The target was a winged helix-turn-helix transcriptional regulator of the MarR family, from Holdemania. Its binding site comprised a helical stretch and a neighboring loop, and the binder was a nanobody (VHH). All structures and binding outcomes described here were computed, and none was measured experimentally.

Target sequence: MFKIKKALVSTNTKIYRTPFSPNEMNLLIFLSNNPHMDTAKVLTVTLGVSKSLVCRSVDSLMQKGYLRGEVDPRDHRITHLILTEKAAPIIQTLQENWTRFAQRVTQAISQEDLETYKRVNQQLIQNIQRLADADFDREETIEK

Starting nanobody sequence: EVQLVESGGGLVQAGGSLRLSCVASGIDVGTALLAWYRQPPGNERDWVATINKDGTYYADSVKGRFTVSRDNAKNTLYLQMNSLEPEDTATYYCWDFSNDIWGQGTLVTVSS

Predicted structure:
């Protein structure tokens, strides 16, 4: 699983040249599909990458003009990340590249097998989360 | 080899019009994501406009005045600039997203 993810990212990047790092591309596509999940904390947790990598990628995308920050009116410690109009055509191209790549990667794999893979993977994620939550809750109860 | 060559810059009075061209080789202008940028004297490059297969996109500062278009037969990108202001004075560049390639630029000077 880890080796497949690394190979997917590496191969996609070689085939579809862009001026973005893999994490920058992931952030753009993720925010486009999930506009309500728009803080650095949420991105760190959801994308499963380090906070420092998220922060560096957000800073780079802001400097390039693809993201802007908007302070939450109810909690000034929170900054919402908003895609700019400049980003829209870029994201469309990145999504098209990913779609074409995914079609090639899944060639000769049946729809049934793909659905089974998705279901099993989702169950594994849920099981891991339950174990992590149980351990966290136990430690918090013990500590004063 | 991908190359982009801008032309059509020059001196124009405020309120005037100018059309810039970007002739491309090594890419298909009809399907590429292409953009115009400008660099005012002593400043950073600023985004002006983008065209992809689905549509056109503009910076707020040029909306309604500038129009990006293409001629697939000539493999050429255009920027039509109307109602020019002295603040539009800059070197204008075309840019290809996929290859991260810039042209050499063409200077536009808008005098009052």
């Amino acid at each position: 699983m880890f080796k497949i993810k690394k190979a997917l990212v590496s191969t996609n990047t070689k085939i579809y040249r862009t001026p973005f790092s893999p994490n920058e591309m992931n952030l753009l596509i993720f925010l486009s599909n999930n506009p309500h999940m728009d803080t650095a904390k949420v991105l760190t947790v959801t994308l499963g990458v380090s906070k420092s990598l998220v922060c560096r990628s957000v800073d780079s995308l802001m400097q390039k003009g693809y993201l802007r920050g908007e302070v939450d009116p109810r909690d000034h410690r929170i900054t919402h990340l908003i895609l700019t109009e400049k980003a829209a055509p870029i994201i469309q191209t990145l999504q098209e590249n990913w779609t074409r790549f995914a079609q090639r990667v899944t060639q000769a794999i049946s729809q049934e097998d793909l659905e089974t893979y998705k279901r099993v993977n989702q169950q594994l994620i849920q099981n891991i989360q339950r174990l992590a939550d149980a351990d966290f809750d136990r430690e918090e109860t013990i500590e004063k | 080899e991908v190359q982009l060559v801008e032309s059509g810059g020059g001196l124009v009075q405020a309120g005037g019009s100018l059309r810039l061209s970007c002739v491309a080789s090594g890419i298909d202008v009809g399907t590429a994501l292409l953009a115009w940028y400008r660099q005012p004297p002593g400043n950073e490059r600023d985004w002006v406009a983008t065209i992809n297969k689905d549509g056109t996109y503009y910076a707020d500062s040029v909306k309604g005045r500038f129009t990006v278009s293409r001629d697939n037969a000539k493999n050429t990108l255009y920027l039509q600039m109307n109602s020019l202001e002295p603040e539009d004075t800059a070197t204008y560049y075309c840019w290809d997203f996929s290859n991260d390639i810039w042209g050499q630029g063409t200077l536009v000077t808008v005098s009052s």

Residues were numbered sequentially along each chain, without an antibody numbering scheme. The site ran from target Glu85 to Arg100 on the helical side and from Arg17 to Phe20 in the loop. The nanobody's framework met Glu85 and Lys86, its CDR1 and CDR2 loops lay along the helix, and CDR3 reached the target loop. Each round made substitutions in the parent sequence, the best design up to that point, and was judged against it.

## Round 1: CDR2 positions 52 and 57

Our calculations indicated that N52L/Y57F disfavored complex formation. Binder Asn52 and Tyr57 had both hydrogen-bonded to target Gln92, with the tyrosine also resting on Ala88 and Pro89. Neither new side chain could form such a bond, which may explain why the variant could not be placed reliably.

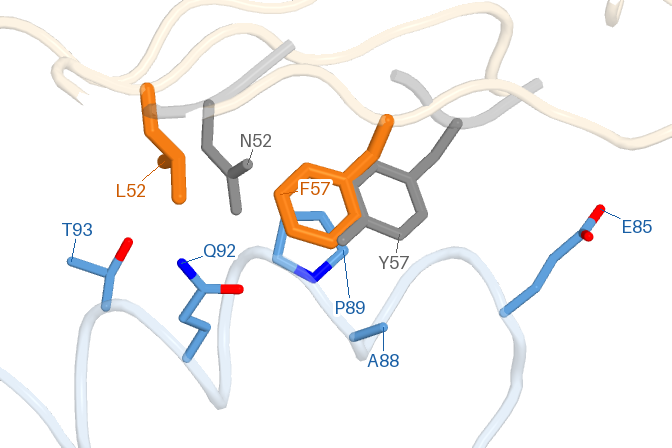
N52L/Y57F near target Ala88, Pro89 and Gln92, with old side chains in gray, new ones in orange and target residues in blue. Each close-up shows one of several predicted models, with close polar atoms joined by dashes; the text follows the consensus of the predictions, so the two can differ.

## Round 2: Positions 52 and 57 again

The predicted affinity of the N52Q/Y57V variant came out far behind that of the parent sequence. Its orientation on the target was uncertain. Glutamine kept the amide but lengthened its reach, possibly upsetting the bond to target Gln92, while valine offered little surface to cover Pro89.

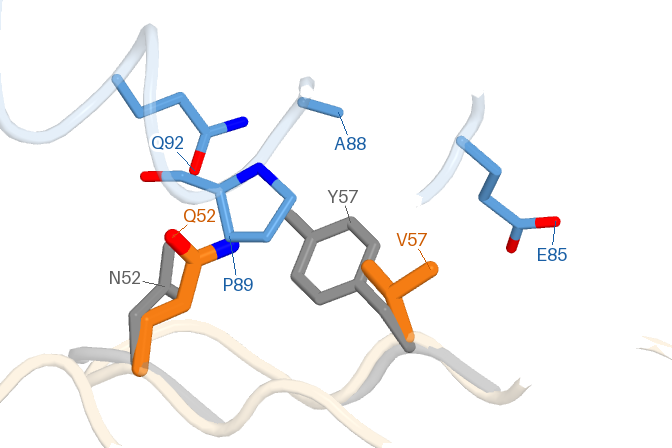
N52Q/Y57V overlaid on the parent pose, near target Ala88, Pro89 and Gln92.

## Round 3: Positions 33 and 57

With L33R/Y57N installed, the nanobody was expected to be a markedly inferior binder. Leu33 in CDR1 had lain against target Pro89 and Ile90. No dependable complex emerged, plausibly because the pair brought a charge to this nonpolar patch and removed the aromatic ring beside it.

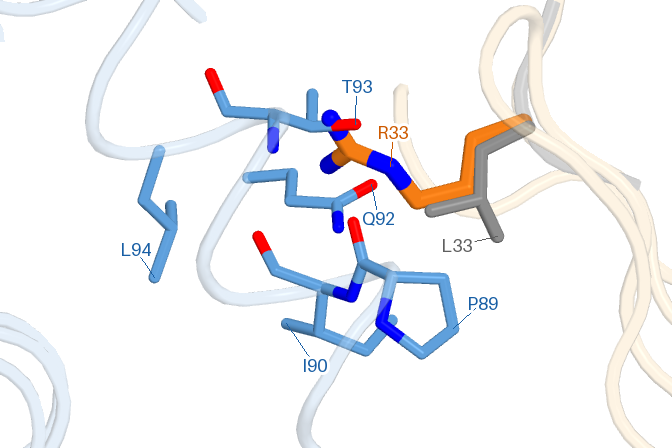
L33R overlaid on the parent pose, near target Pro89, Ile90 and Thr93.

## Round 4: Positions 33 and 98

L33V/S98Y appeared detrimental to predicted binding. The shorter Val33 touched target Thr93 instead of Pro89 and Ile90. In CDR3, Ser98 had only grazed target Arg17 and Thr18, whereas Tyr98 leaned on Thr18 and Thr93 and hydrogen-bonded to target Asn97. The framework also gained contacts with Glu85. These additions apparently did not repay the loss of leucine's hydrophobic fit, although the tyrosine may have carried its own cost.

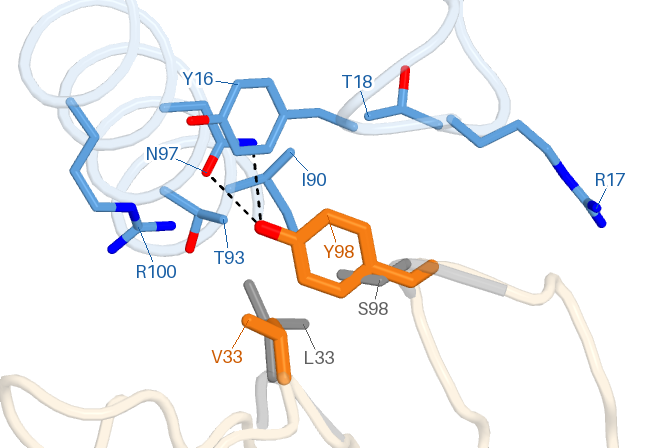
L33V/S98Y near target Thr18, Ile90, Thr93 and Asn97.

## Round 5: Positions 33 and 57 again

The calculations indicated that L33W/Y57T strongly disfavored complex formation. They settled on no clear arrangement. Tryptophan may have been too bulky for leucine's place against target Pro89 and Ile90, and threonine too short to replace tyrosine at Ala88 and Gln92.

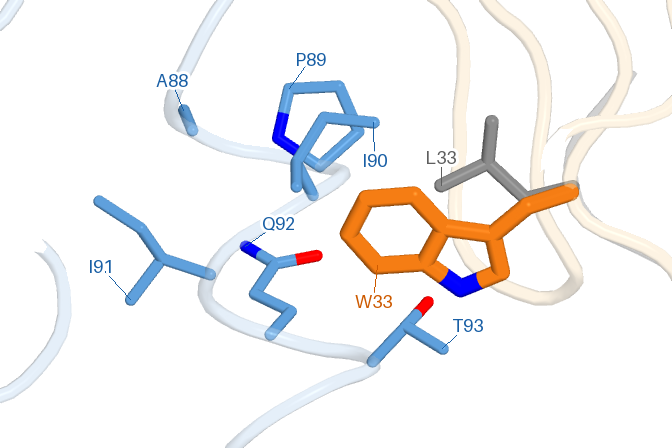
L33W overlaid on the parent pose, near target Pro89, Ile90 and Thr93.

## Round 6: Positions 54 and 97

The D54Y/F97Q variant fell far behind the parent sequence in computed affinity. Removing binder Asp54 took a negative charge away from target Glu96, in principle a relief. However, binder Phe97 had bridged target Thr18, Pro19, Phe20 and Ile90, and a flexible, polar glutamine was probably a poor substitute. The variant's position remained unresolved.

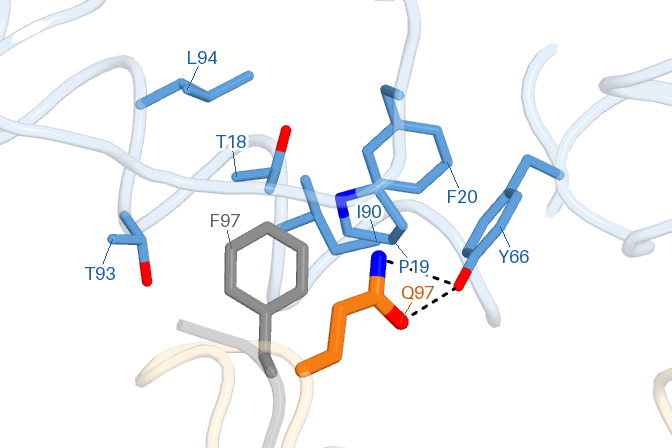
F97Q near target Thr18, Pro19, Phe20 and Ile90.

## Round 7: CDR3 positions 98 and 100

With S98Y/D100F installed, the nanobody was predicted to be a much poorer binder. Binder Asp100 had rested against target Pro19, and Ser98 had made only glancing contact. Two added rings might have crowded or reshaped CDR3, but without a trustworthy model of the complex this remained conjecture.

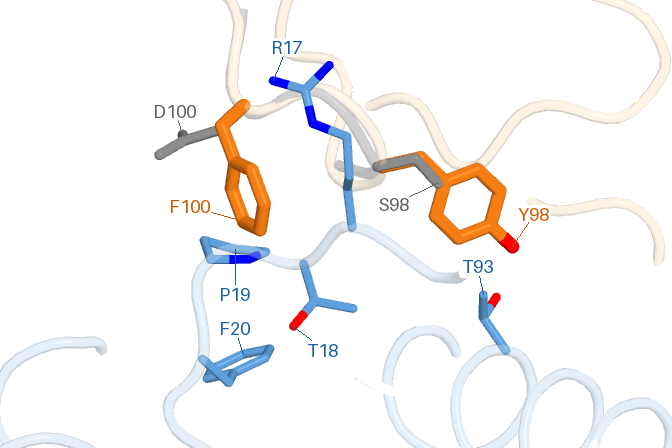
S98Y/D100F overlaid on the parent pose, near target Arg17, Thr18 and Pro19.

## Round 8: Positions 33 and 99

L33Q/N99R appeared highly detrimental to modelled binding. Glutamine put a polar group beside target Pro89 and Ile90. Arginine replaced the hydrogen bond from binder Asn99 to target Arg17 with a potential meeting of positive charges. Either could have explained the absence of a well-defined complex.

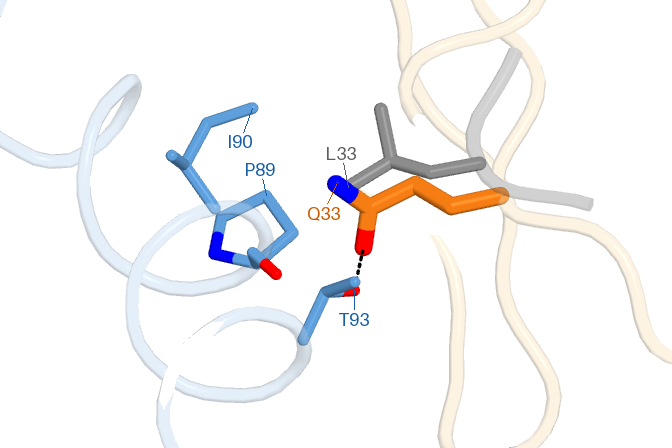
L33Q near target Pro89, Ile90 and Thr93.

## Round 9: Positions 28 and 98

Our calculations indicated that D28T/S98R favored complex formation. Arg98 reached further than serine, hydrogen-bonding to the backbone of target Ile15 and lying along Arg17 despite their shared charge. Position 28 in CDR1 made no consistent contact as either residue, so the contacts could not account for any part it played. Both substitutions entered the parent sequence.

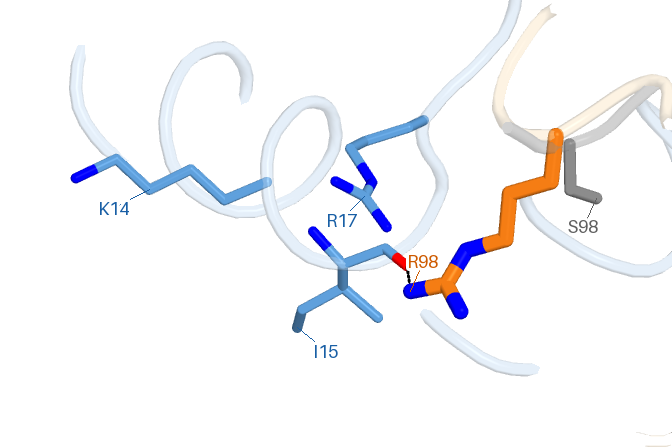
S98R near target Lys14, Ile15 and Arg17.

## Round 10: Positions 57 and 98

The predicted affinity of the Y57W/R98S variant came out ahead of the new parent's. Binder Tyr57 had touched target Pro89 and hydrogen-bonded to Gln92. Trp57 gave up that bond but spread across Glu85, Ala88 and Pro89. Restoring Ser98 sacrificed the bond to Ile15 while easing the charge opposition with Arg17. The broader ring was a plausible source of the gain, though not an isolated one. Both changes were kept, alongside Thr28.

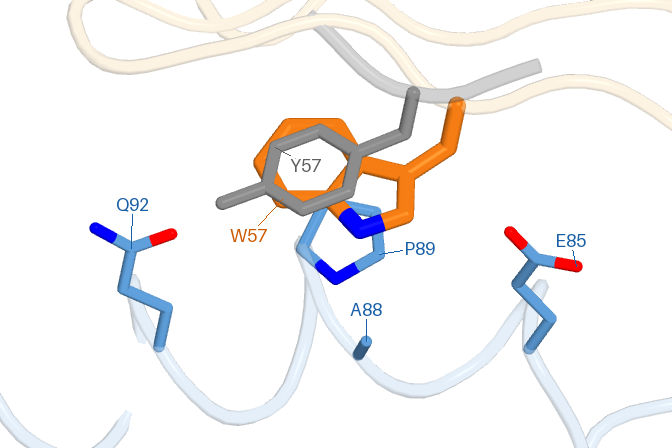
Y57W near target Glu85, Ala88, Pro89 and Gln92.

## Round 11: Positions 50 and 97

With T50I/F97Y installed, the nanobody was expected to be a roughly equivalent binder. Ile50 in CDR2 touched target Pro89 just as threonine had. Binder Tyr97 kept the ring contacts with Thr18, Pro19, Phe20 and Ile90, lost one with Thr93, and hydrogen-bonded to Thr18. Elsewhere, binder Leu33 reached Thr93, Asn52 bonded to the Pro89 backbone, and Asn99 bonded to Arg17. These extra contacts brought no evident advantage, and the parent sequence stood.

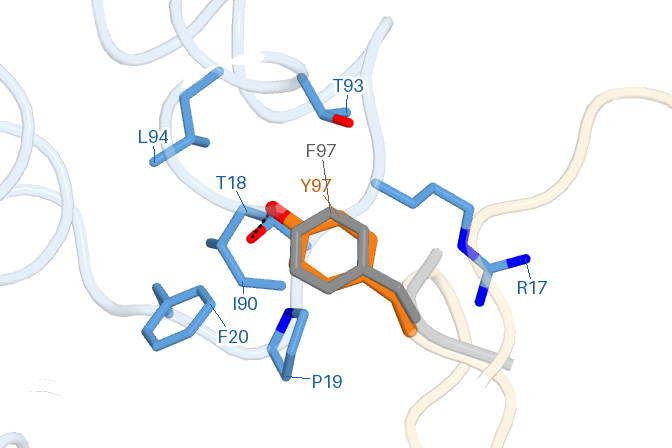
F97Y near target Thr18, Pro19, Phe20 and Ile90.

## Round 12: Positions 54 and 97 again

D54S/F97Y appeared beneficial to predicted binding. Binder Asp54 had by then been hydrogen-bonding to target Gln92, but still sat near the negative Glu96. Neutral Ser54 bonded to Glu96 instead. Tyr97 again bonded to Thr18, Leu33 reached Thr93, and Asn52 gained bonds to Thr93 and the Pro89 backbone. Since F97Y had brought no gain alongside T50I, relief of repulsion at position 54 was an attractive explanation, although neither change was tested alone. Both were carried forward.

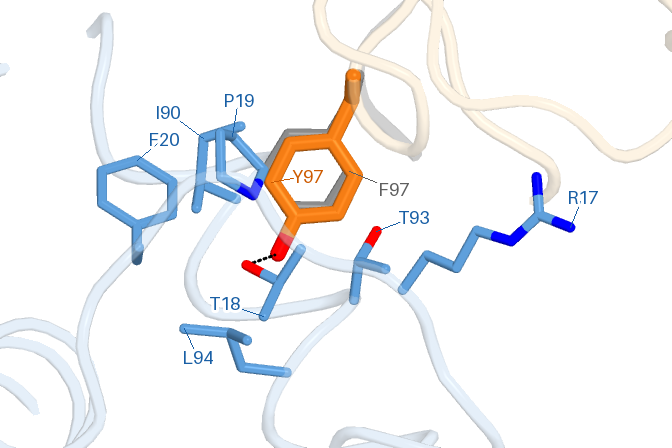
F97Y beside target Thr18, Pro19, Phe20, Ile90 and Thr93.

## Round 13: CDR3 positions 98 and 99

The calculations indicated that S98Y/N99Q disfavored complex formation. Gln99 preserved asparagine's hydrogen bond to target Arg17, and Tyr98 exchanged serine's light contact with the loop for one with Thr93. Yet in CDR2, Asn52 lost its bonds to Pro89 and Thr93, and Ser54 its bond to Glu96. Added bulk in CDR3 may have shifted the nanobody on the helix.

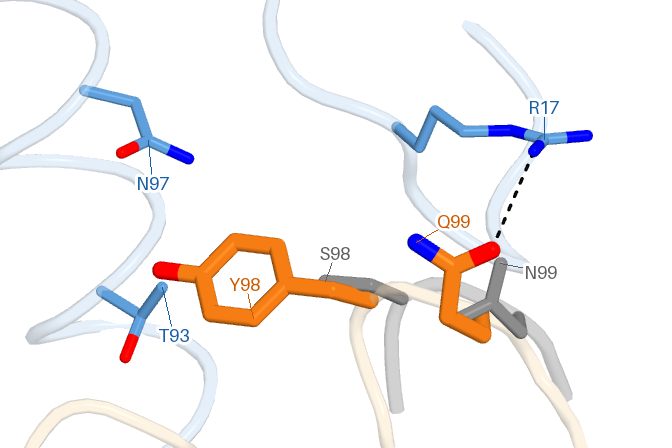
S98Y/N99Q near target Arg17, Thr93 and Asn97.

## Round 14: Aromatic residues at 33 and 57

In computed affinity, the L33F/W57H variant trailed the parent sequence by a wide margin. No convincing placement was found. Phenylalanine may have fitted poorly where leucine met target Pro89, Ile90 and Thr93. The smaller, more polar histidine was unlikely to match tryptophan's span from Glu85 to Gln92.

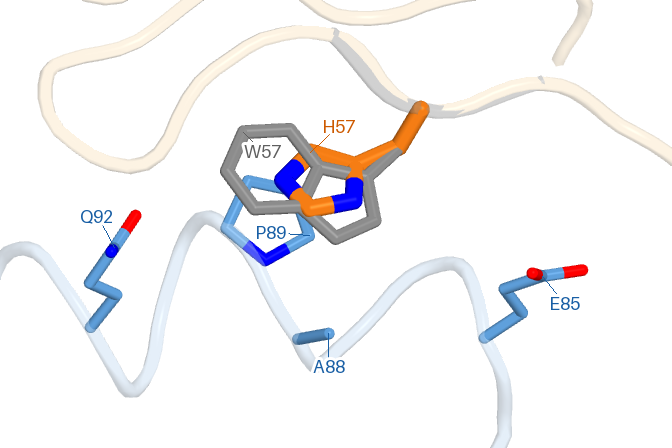
W57H overlaid on the parent pose, near target Glu85, Ala88, Pro89 and Gln92.

## Round 15: CDR2 positions 54 and 57

With S54D/W57Y installed, the nanobody was predicted to be an inferior binder. Asp54 again opposed target Glu96 where serine had bonded to it. Tyr57 recovered its bond to Gln92 but no longer reached Glu85. Binder Trp47 also lost Glu85, and Leu33 and Asn52 lost Thr93. This double reversion supported Ser54 and Trp57 as a pair without separating their contributions.

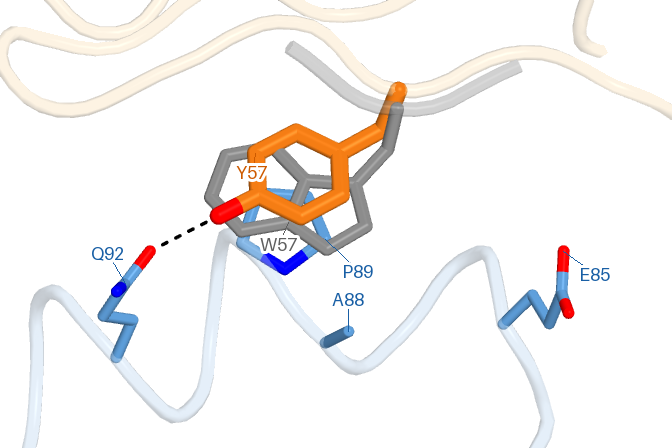
W57Y near target Glu85, Ala88, Pro89 and Gln92.

## Round 16: Positions 33 and 100

L33M/D100F appeared severely detrimental to modelled binding. Methionine was still nonpolar but lacked leucine's branched shape against target Pro89, Ile90 and Thr93. Phenylalanine replaced a small acid beside Pro19 and, as in round 7, belonged to a variant with no reliable orientation. Which change mattered more was unclear.

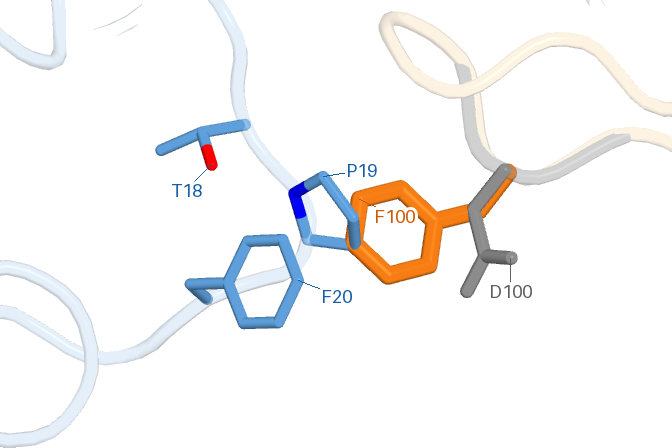
D100F overlaid on the parent pose, near target Thr18, Pro19 and Phe20.

## The resulting design and its site

The best design was that of round 12, which differed from the start by D28T/D54S/Y57W/F97Y. Its predicted binding was far better than that of the starting nanobody, although its interface was modelled with only moderate confidence.

Final nanobody sequence: EVQLVESGGGLVQAGGSLRLSCVASGITVGTALLAWYRQPPGNERDWVATINKSGTWYADSVKGRFTVSRDNAKNTLYLQMNSLEPEDTATYYCWDYSNDIWGQGTLVTVSS

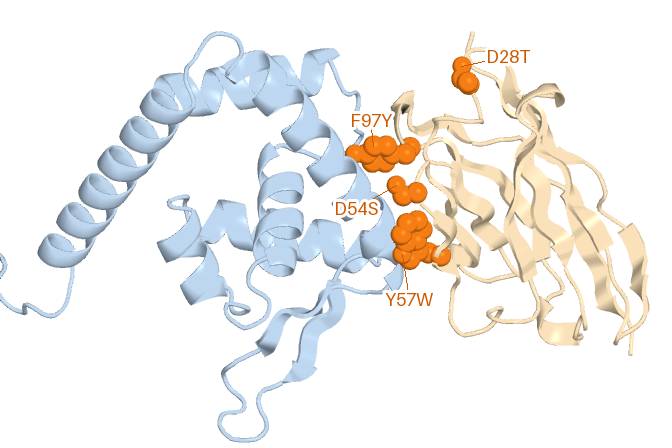
The final complex, with the target in pale blue, the nanobody in pale orange and side chains differing from the start as orange spheres.

The predictions favored a close nonpolar fit around target Pro89 and Ile90. On the binder, this meant leucine at 33, a broad aromatic ring at 57, preferably tryptophan, and phenylalanine or tyrosine at 97 to join the helical patch to the target loop.

Around this core, they favored small, neutral hydrogen-bonding groups: binder Asn52 for target Gln92, Thr93 and the Pro89 backbone, Ser54 for Glu96, and Asn99 for Arg17. The unchanged framework completed the interface, with Tyr37 and Trp47 against target Lys86 and Lys63 in a salt bridge with Glu85. Position 98 accommodated serine or arginine.

The calculations argued against replacing binder Leu33, shrinking the side chain at 57, removing the ring at 97, keeping an acid opposite target Glu96, or adding aromatic bulk at 98 and 100. Because every substitution was made with a partner, these preferences were inferences from combinations rather than established effects of single residues.